# Nanobody mutations against a bacterial DNA polymerase beta domain protein

The target is a DNA polymerase beta domain protein region from bacteria.

Target sequence: MSVPTAPEAIPSLFAREVRKRLGAHLKELRLFGSRARGDARVNSDYDMLVIVDARSPEIRATILDIEVDLIARYGVLVTSLVRSEAEWEQRQGTPLALNIEREGRRL

Starting nanobody, numbered sequentially along the chain: QLQLVESGGGLVQAGGSLRLSCTASGSVLGAGWFRQGPGKEREFVAYIILSRGSTYYADSVKGRFTISRDNAKNTLYLQMNSLKSEDTAVYYCAAIYRGGERLSSVWGKGTRVTVSS

Predicted starting complex, target first:
Amino acid sequence: MSVPTAPEAIPSLFAREVRKRLGAHLKELRLFGSRARGDARVNSDYDMLVIVDARSPEIRATILDIEVDLIARYGVLVTSLVRSEAEWEQRQGTPLALNIEREGRRL
Amino acid sequence: QLQLVESGGGLVQAGGSLRLSCTASGSVLGAGWFRQGPGKEREFVAYIILSRGSTYYADSVKGRFTISRDNAKNTLYLQMNSLKSEDTAVYYCAAIYRGGERLSSVWGKGTRVTVSS
């Protein structure tokens, strides 16, 4: 089936694959944006926050492969904001971080 | 906002070839092609990750279609060979690009391909 049936199907698949491939490097996953708020349209993007211990070219490439696979299989666009724990801590208090902390959904 | 413009669609006989183009208004990180046939849902055709050159194809087009790019012109190509009637569809370009702190996505308007027997 190439059509998503529910919002949780895509975020759950993303989370499972990211946990499997990143292992201990992964510190936190959240869905944010319209899909987390519940006001998404049928074709709305999925916005993901991925917090890792340290960014690397390999981690970035792995996440992009997962995003591409989900786009290819389901025909919806999945994009992610990738930050290390230190980077995310430095950005606390920004409007985006405040919105994610308030409205984001842990996966 | 990044924009994508597809071109190259048209009428072609079965067994023939056609090349689609997709020009982006700026740099992209990955881009590809999807299609929607009459009465069908949109389906994946091909994708390329530009930083690595990795390419991906749907099983139904492997060996017949080739995705490529010209980074200097921000243009993506889909070479379609050995066309079949089931390849008849509107072909959409889609891309992922960096929009500030995050990655963003965009779809083109589509270009129609009709394969006649």

Every structure and binding outcome here is a computed prediction, with no laboratory measurement behind it.

Trial 1. Does L103R+S104K affect how the nanobody binds the target? Prediction: It seems to, with a large gain in modelled binding. Both positions lie in CDR3, the binder's third binding loop. R103 keeps the leucine's contact with target strand residue T79 and adds a salt bridge to target helix residue E67, while K104 only grazes the surface. Elsewhere, binder R42 and W107 gain hydrogen bonds to target N43, and binder F44 meets target I71. The mutations arrive together, so neither earns the credit alone. This variant becomes the current lead.

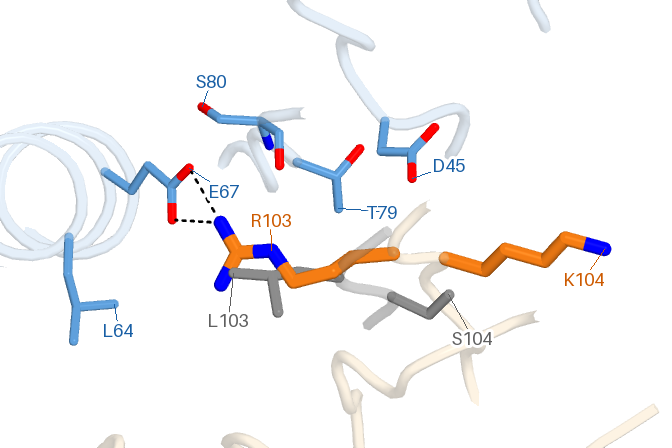
L103R+S104K, with old side chains in gray, new ones in orange, and target D45, L64, E67, T79 and S80 in blue. Here and below, any dashes link polar atoms that lie close in one sampled model; the description keeps to bonds found in a majority of the models.

Trial 2. Does the nanobody bind better with S105H? Prediction: No, it is expected to bind far worse. The serine hydrogen-bonds to target loop residue D45 through both backbone and side chain. Histidine bonds to target D45 and T79 but loses the backbone link, and binder W107 loses its bond to the backbone of target N43. The larger ring probably displaces this end of CDR3. The current lead keeps serine.

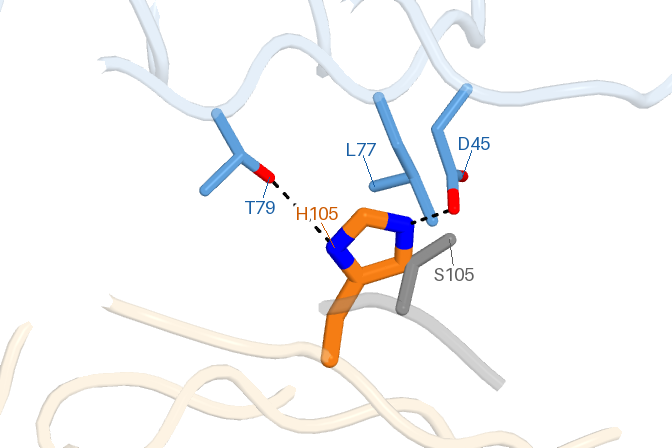
S105H beside target D45, L77 and T79.

Trial 3. Is R103Y affinity-enhancing, affinity-reducing or neutral? Prediction: Neutral, as computed. Tyrosine gives up the salt bridge to target E67 but still rests on target T79 and also reaches its neighbor S80. This suggests that the charge pair is dispensable when another sizable side chain covers the strand. R103 stays.

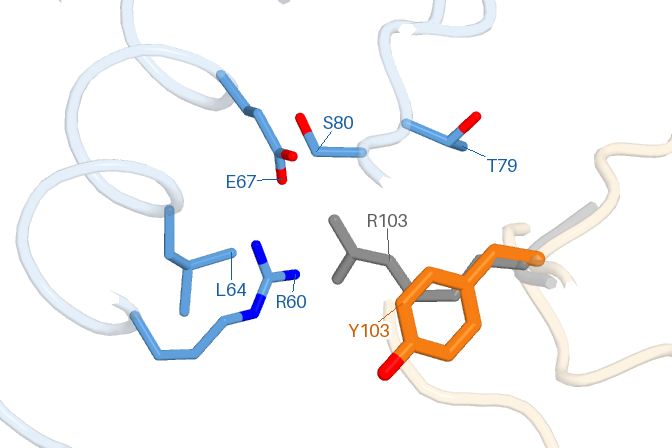
R103Y with target R60, L64, E67, T79 and S80.

Trial 4. How does S105G change binding? Prediction: It boosts modelled binding. Glycine sheds the serine's side-chain contacts with target D45 and L77 but preserves the backbone hydrogen bond to D45. Binder A94 now settles against target L77, while binder F44 leaves target I71. Removing the side chain may let the backbone fit more comfortably, which could be worth more than the lost hydrogen bond. S105G joins the current lead.

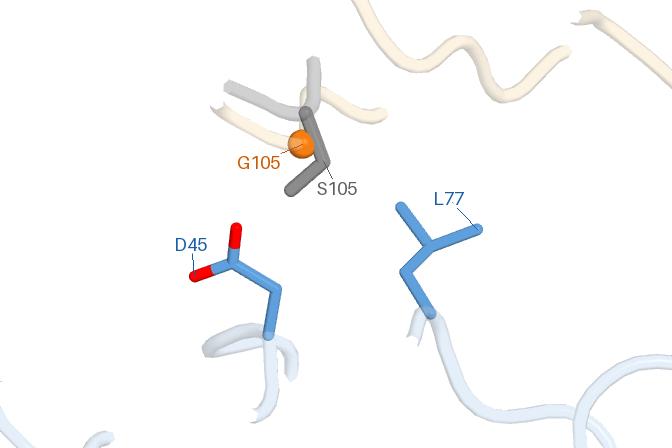
S105G next to target D45 and L77.

Trial 5. Does G99D hurt binding? Prediction: No, computed binding is essentially unchanged. Neither glycine nor aspartate makes a lasting contact with the target from this part of CDR3, so the added charge probably has little to act on. The mutation is not carried forward.

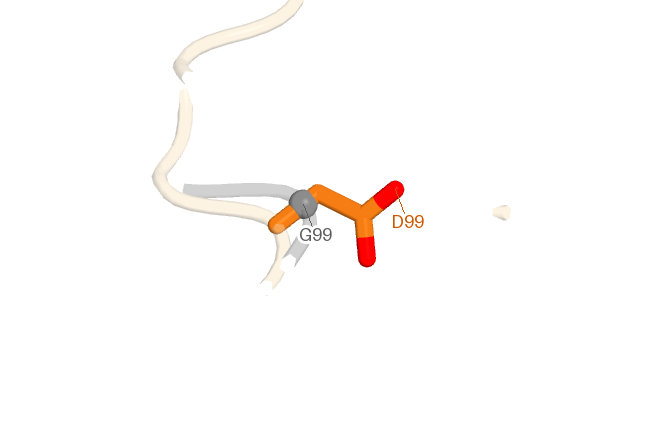
G99D, with no target residue near enough to be drawn.

Trial 6. Does I49L, in CDR2, have any effect on binding? Prediction: It doesn't appear to. Isoleucine touches both L64 and V68 on the target helix, whereas leucine, equally hydrophobic but differently branched, reaches only L64. Binder Q36 and E41 pick up contacts near the target's N-terminus, with no net predicted benefit. The current lead retains I49.

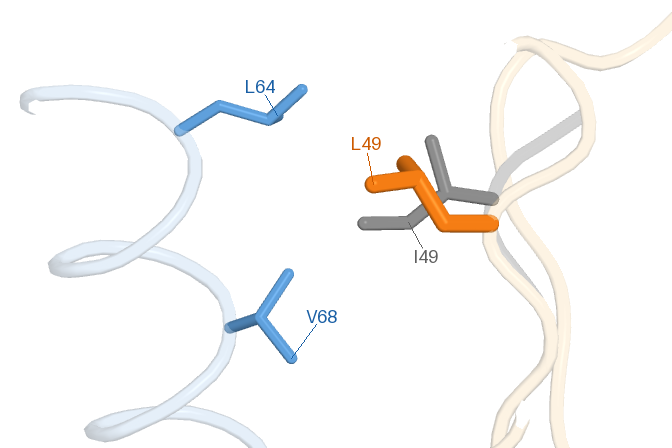
I49L alongside target L64 and V68.

Trial 7. Is binding better with R102Y+G105I? Prediction: No, it is modelled as far worse. In the current lead, R102 forms a salt bridge with target D47 and lies against target F32 and L96, while the G105 backbone bonds to target D45. The variant cannot be placed reliably on the target, so its contacts are unknown. Losing the positive charge and crowding position 105 are both plausible causes, and this trial cannot separate them. Both mutations are dropped.

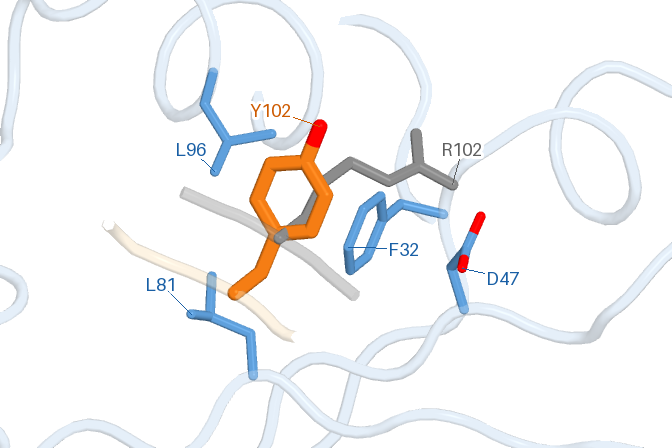
R102Y with target F32, D47, L81 and L96.

Trial 8. Should E101Y+R103N be classed as affinity-enhancing, affinity-reducing or neutral? Prediction: Affinity-reducing, by a large computed margin. Tyrosine at 101 still touches target L96 but cannot replace the glutamate's salt bridge to target R91. Asparagine at 103 still meets target T79, though with a shorter, polar side chain, and binder R102 loses contact with target L96. The missing charge pair, thinner packing or both may be responsible. The current lead stands.

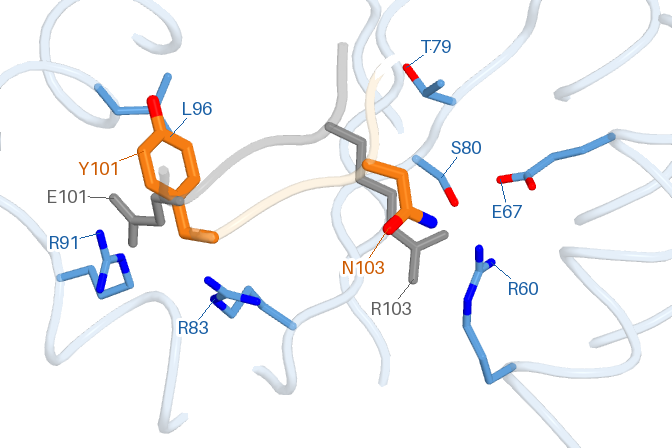
E101Y+R103N among target R60, E67, T79, S80, R83, R91 and L96.

Trial 9. What does Y47T do to binding? Prediction: It sharply erodes expected binding. Binder Y47, at the edge of CDR2, leans on I71 of the target helix. With the much smaller threonine, no dependable binding arrangement emerges. The aromatic ring likely provides hydrophobic coverage that threonine cannot, although there are no new contacts to confirm this. Tyrosine stays.

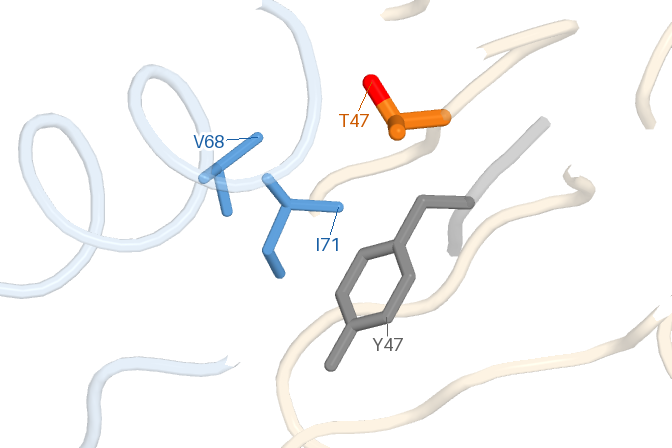
Y47T near target V68 and I71.

Trial 10. Is G30Q, in CDR1, harmful to binding? Prediction: No, it is expected to help. Glycine makes no consistent contact, while glutamine extends far enough to brush L64, E67 and I71 on the target helix. It may fill a little space there, but such light contacts do not fully explain the gain. G30Q becomes part of the current lead.

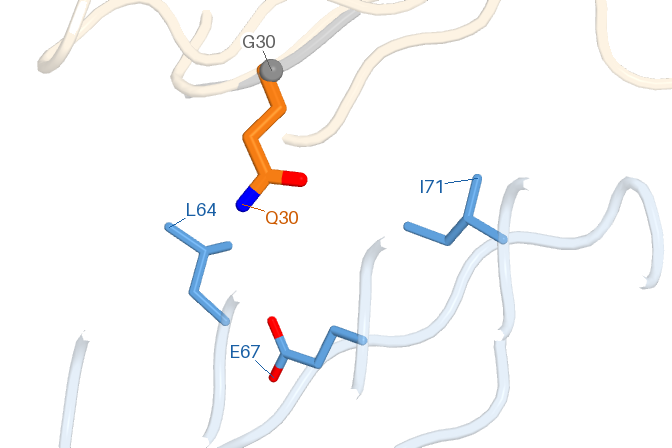
G30Q with target L64, E67 and I71.

Trial 11. Does R103L alter how the nanobody binds? Prediction: Apparently not, as modelled binding is about the same. This restores the starting leucine, which sits against target T79 just as arginine does, and binder Y47 adds a contact with target V68. As in trial 3, nonpolar surface seems to matter more than charge at position 103. The current lead keeps arginine.

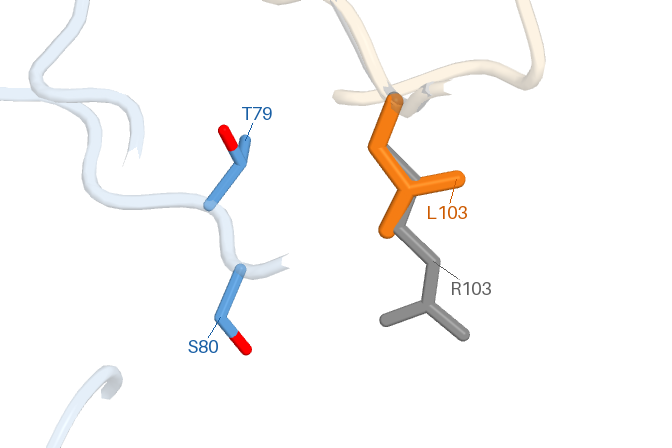
R103L beside target T79 and S80.

Trial 12. Does R102K make the nanobody bind better? Prediction: No, expected binding is about the same. Lysine maintains the salt bridge to target D47 and the contact with target L96, and also touches target F32. Both side chains carry a positive charge on a long, flexible stem, which probably makes them interchangeable here. R102 remains.

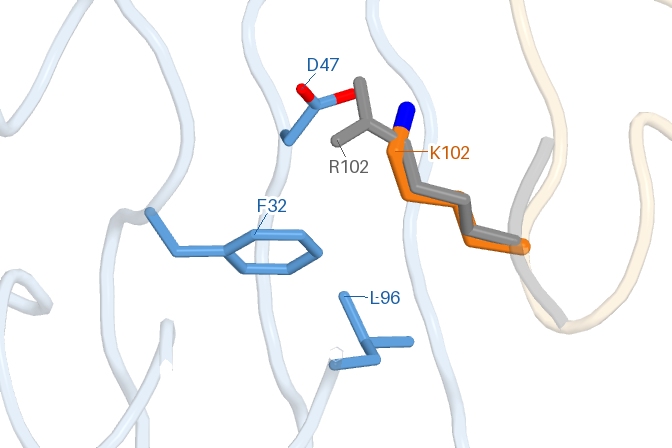
R102K with target F32, D47 and L96.

Trial 13. Does Q30H+G105H enhance affinity, reduce it or leave it alone? Prediction: It greatly reduces computed affinity. H30 rests on target L64. H105 hydrogen-bonds to target D45 and D47, but the glycine's backbone bond disappears, as do the bonds from binder R42 and W107 to target N43. The resemblance to trial 2 suggests crowding at 105, though H30 may contribute too. Neither mutation is kept.

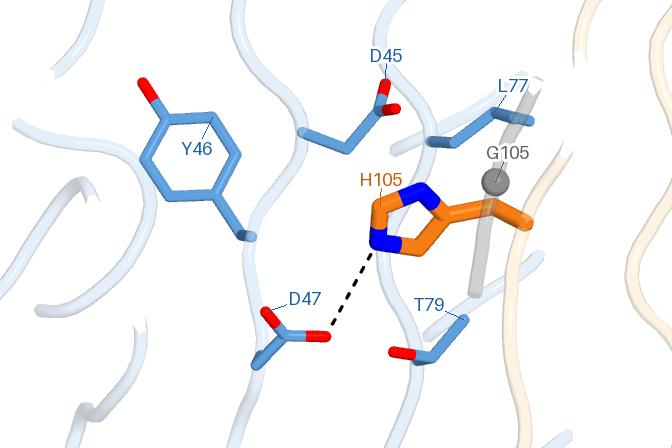
G105H with target D45, Y46, D47, L77 and T79.

Trial 14. How does binding respond to Y56M+R103Y? Prediction: Modelled binding stays much as it is. Methionine takes over the contact that binder Y56 makes with target V68, and Y103 continues to cover target T79. Binder R52 gains a hydrogen bond to the backbone of target A61, while binder I49 loses touch with target L64. Both replacements appear to supply enough nonpolar surface for the same jobs. The current lead is unchanged.

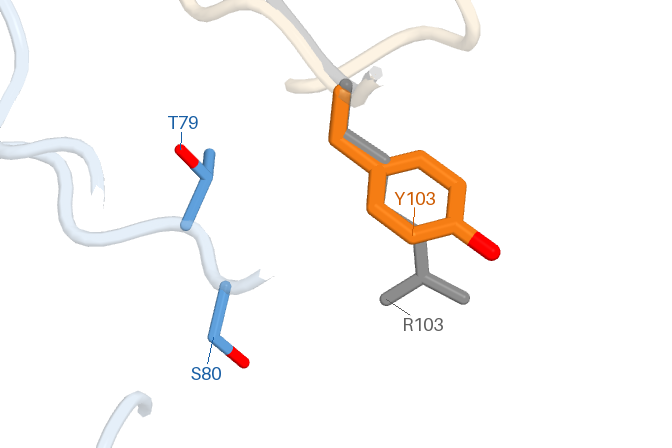
R103Y next to target T79 and S80.

Trial 15. Does E101D+K104S weaken binding? Prediction: No, it is expected to be essentially unchanged. Although shorter than glutamate, aspartate preserves the salt bridge to target R91 and the contact with target L96, consistent with a role for negative charge at 101. Serine at 104, like lysine, only skims target D45. The pair is not adopted.

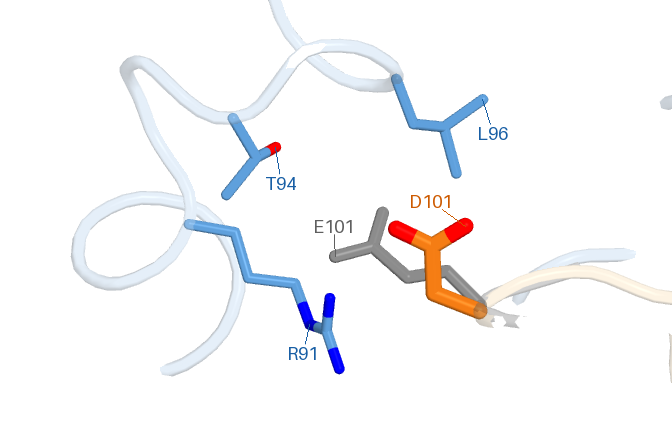
E101D with target R91, T94 and L96.

Trial 16. Does Q30E make a difference to binding? Prediction: It doesn't seem to. The glutamine's faint contacts with the target helix give way to a negative charge close to target E67. Like charges repel, yet predicted binding holds, a result the contacts do not explain. Q30 stays in the current lead.

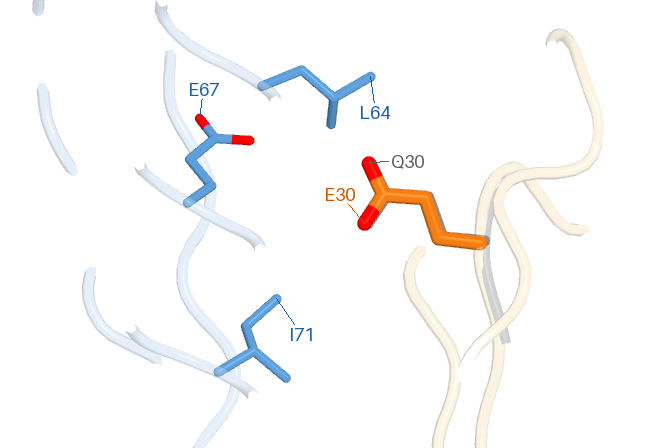
Q30E near target L64, E67 and I71.

Trial 17. Does the nanobody bind more tightly with K104R? Prediction: No, computed binding is about the same. Either side chain could in principle pair with an aspartate, but both make only glancing contact with target D45 and neither forms a salt bridge. The current lead keeps K104.

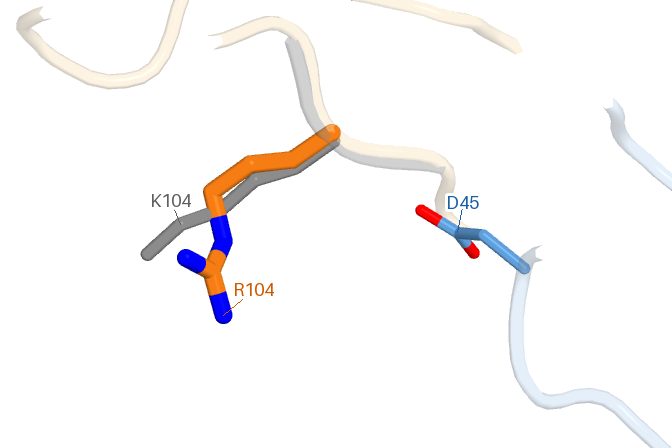
K104R beside target D45.

Trial 18. Is G105H on its own affinity-enhancing, affinity-reducing or neutral? Prediction: Affinity-reducing, as modelled. Histidine hydrogen-bonds to target D45 and presses on target L77, but the backbone bond to D45 is lost again, and binder W107 lets go of target N43. With position 30 untouched, the loss can be assigned to H105, probably because its bulk disturbs these backbone contacts. Glycine stays.

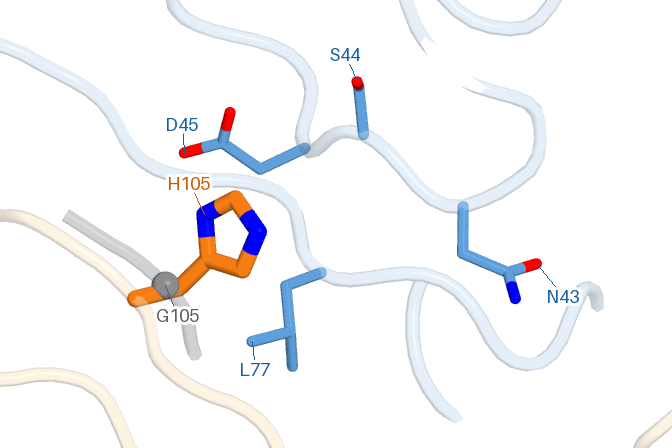
G105H with target N43, S44, D45 and L77.

The best design overall comes from trial 10. It carries G30Q+L103R+S104K+S105G, has a confidently modelled interface, and is predicted to bind far better than the starting nanobody.

Final sequence: QLQLVESGGGLVQAGGSLRLSCTASGSVLQAGWFRQGPGKEREFVAYIILSRGSTYYADSVKGRFTISRDNAKNTLYLQMNSLKSEDTAVYYCAAIYRGGERRKGVWGKGTRVTVSS

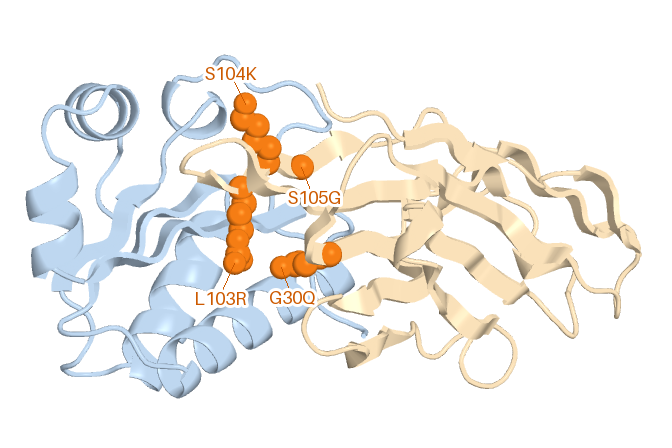
The whole final complex, with the target in pale blue, the binder in pale orange, and side chains that differ from the start as orange spheres.

So what does this target want from a binder? Along the target helix, the predictions favor hydrophobic coverage: binder F34 and Y47 on target I71, binder F44 on target A72, and binder I49 and Y56 on target V68, with binder R52 pairing with target D65 nearby. Leucine is tolerated at 49 and methionine at 56, but the tyrosine at 47 is worth keeping. At binder position 30, glutamine is favored over glycine, and glutamate does about as well as glutamine.

In CDR3, they favor an acidic residue at 101 facing target R91 and a basic one at 102 facing target D47, although each charge is only ever removed alongside a second mutation. Position 103 accepts arginine, leucine or tyrosine over target T79, and 104 accepts lysine, arginine or serine, which leaves the source of the large gain in trial 1 unresolved. Glycine is the preferred residue at 105, where its backbone bonds to target D45 while binder R42 and W107 hold target N43.

The predictions argue against bulk at 105, against shrinking Y47 to threonine, and against combinations that remove the charge at 101 or 102. A side chain that adds contacts of its own can still lower predicted binding when backbone hydrogen bonds are lost in exchange.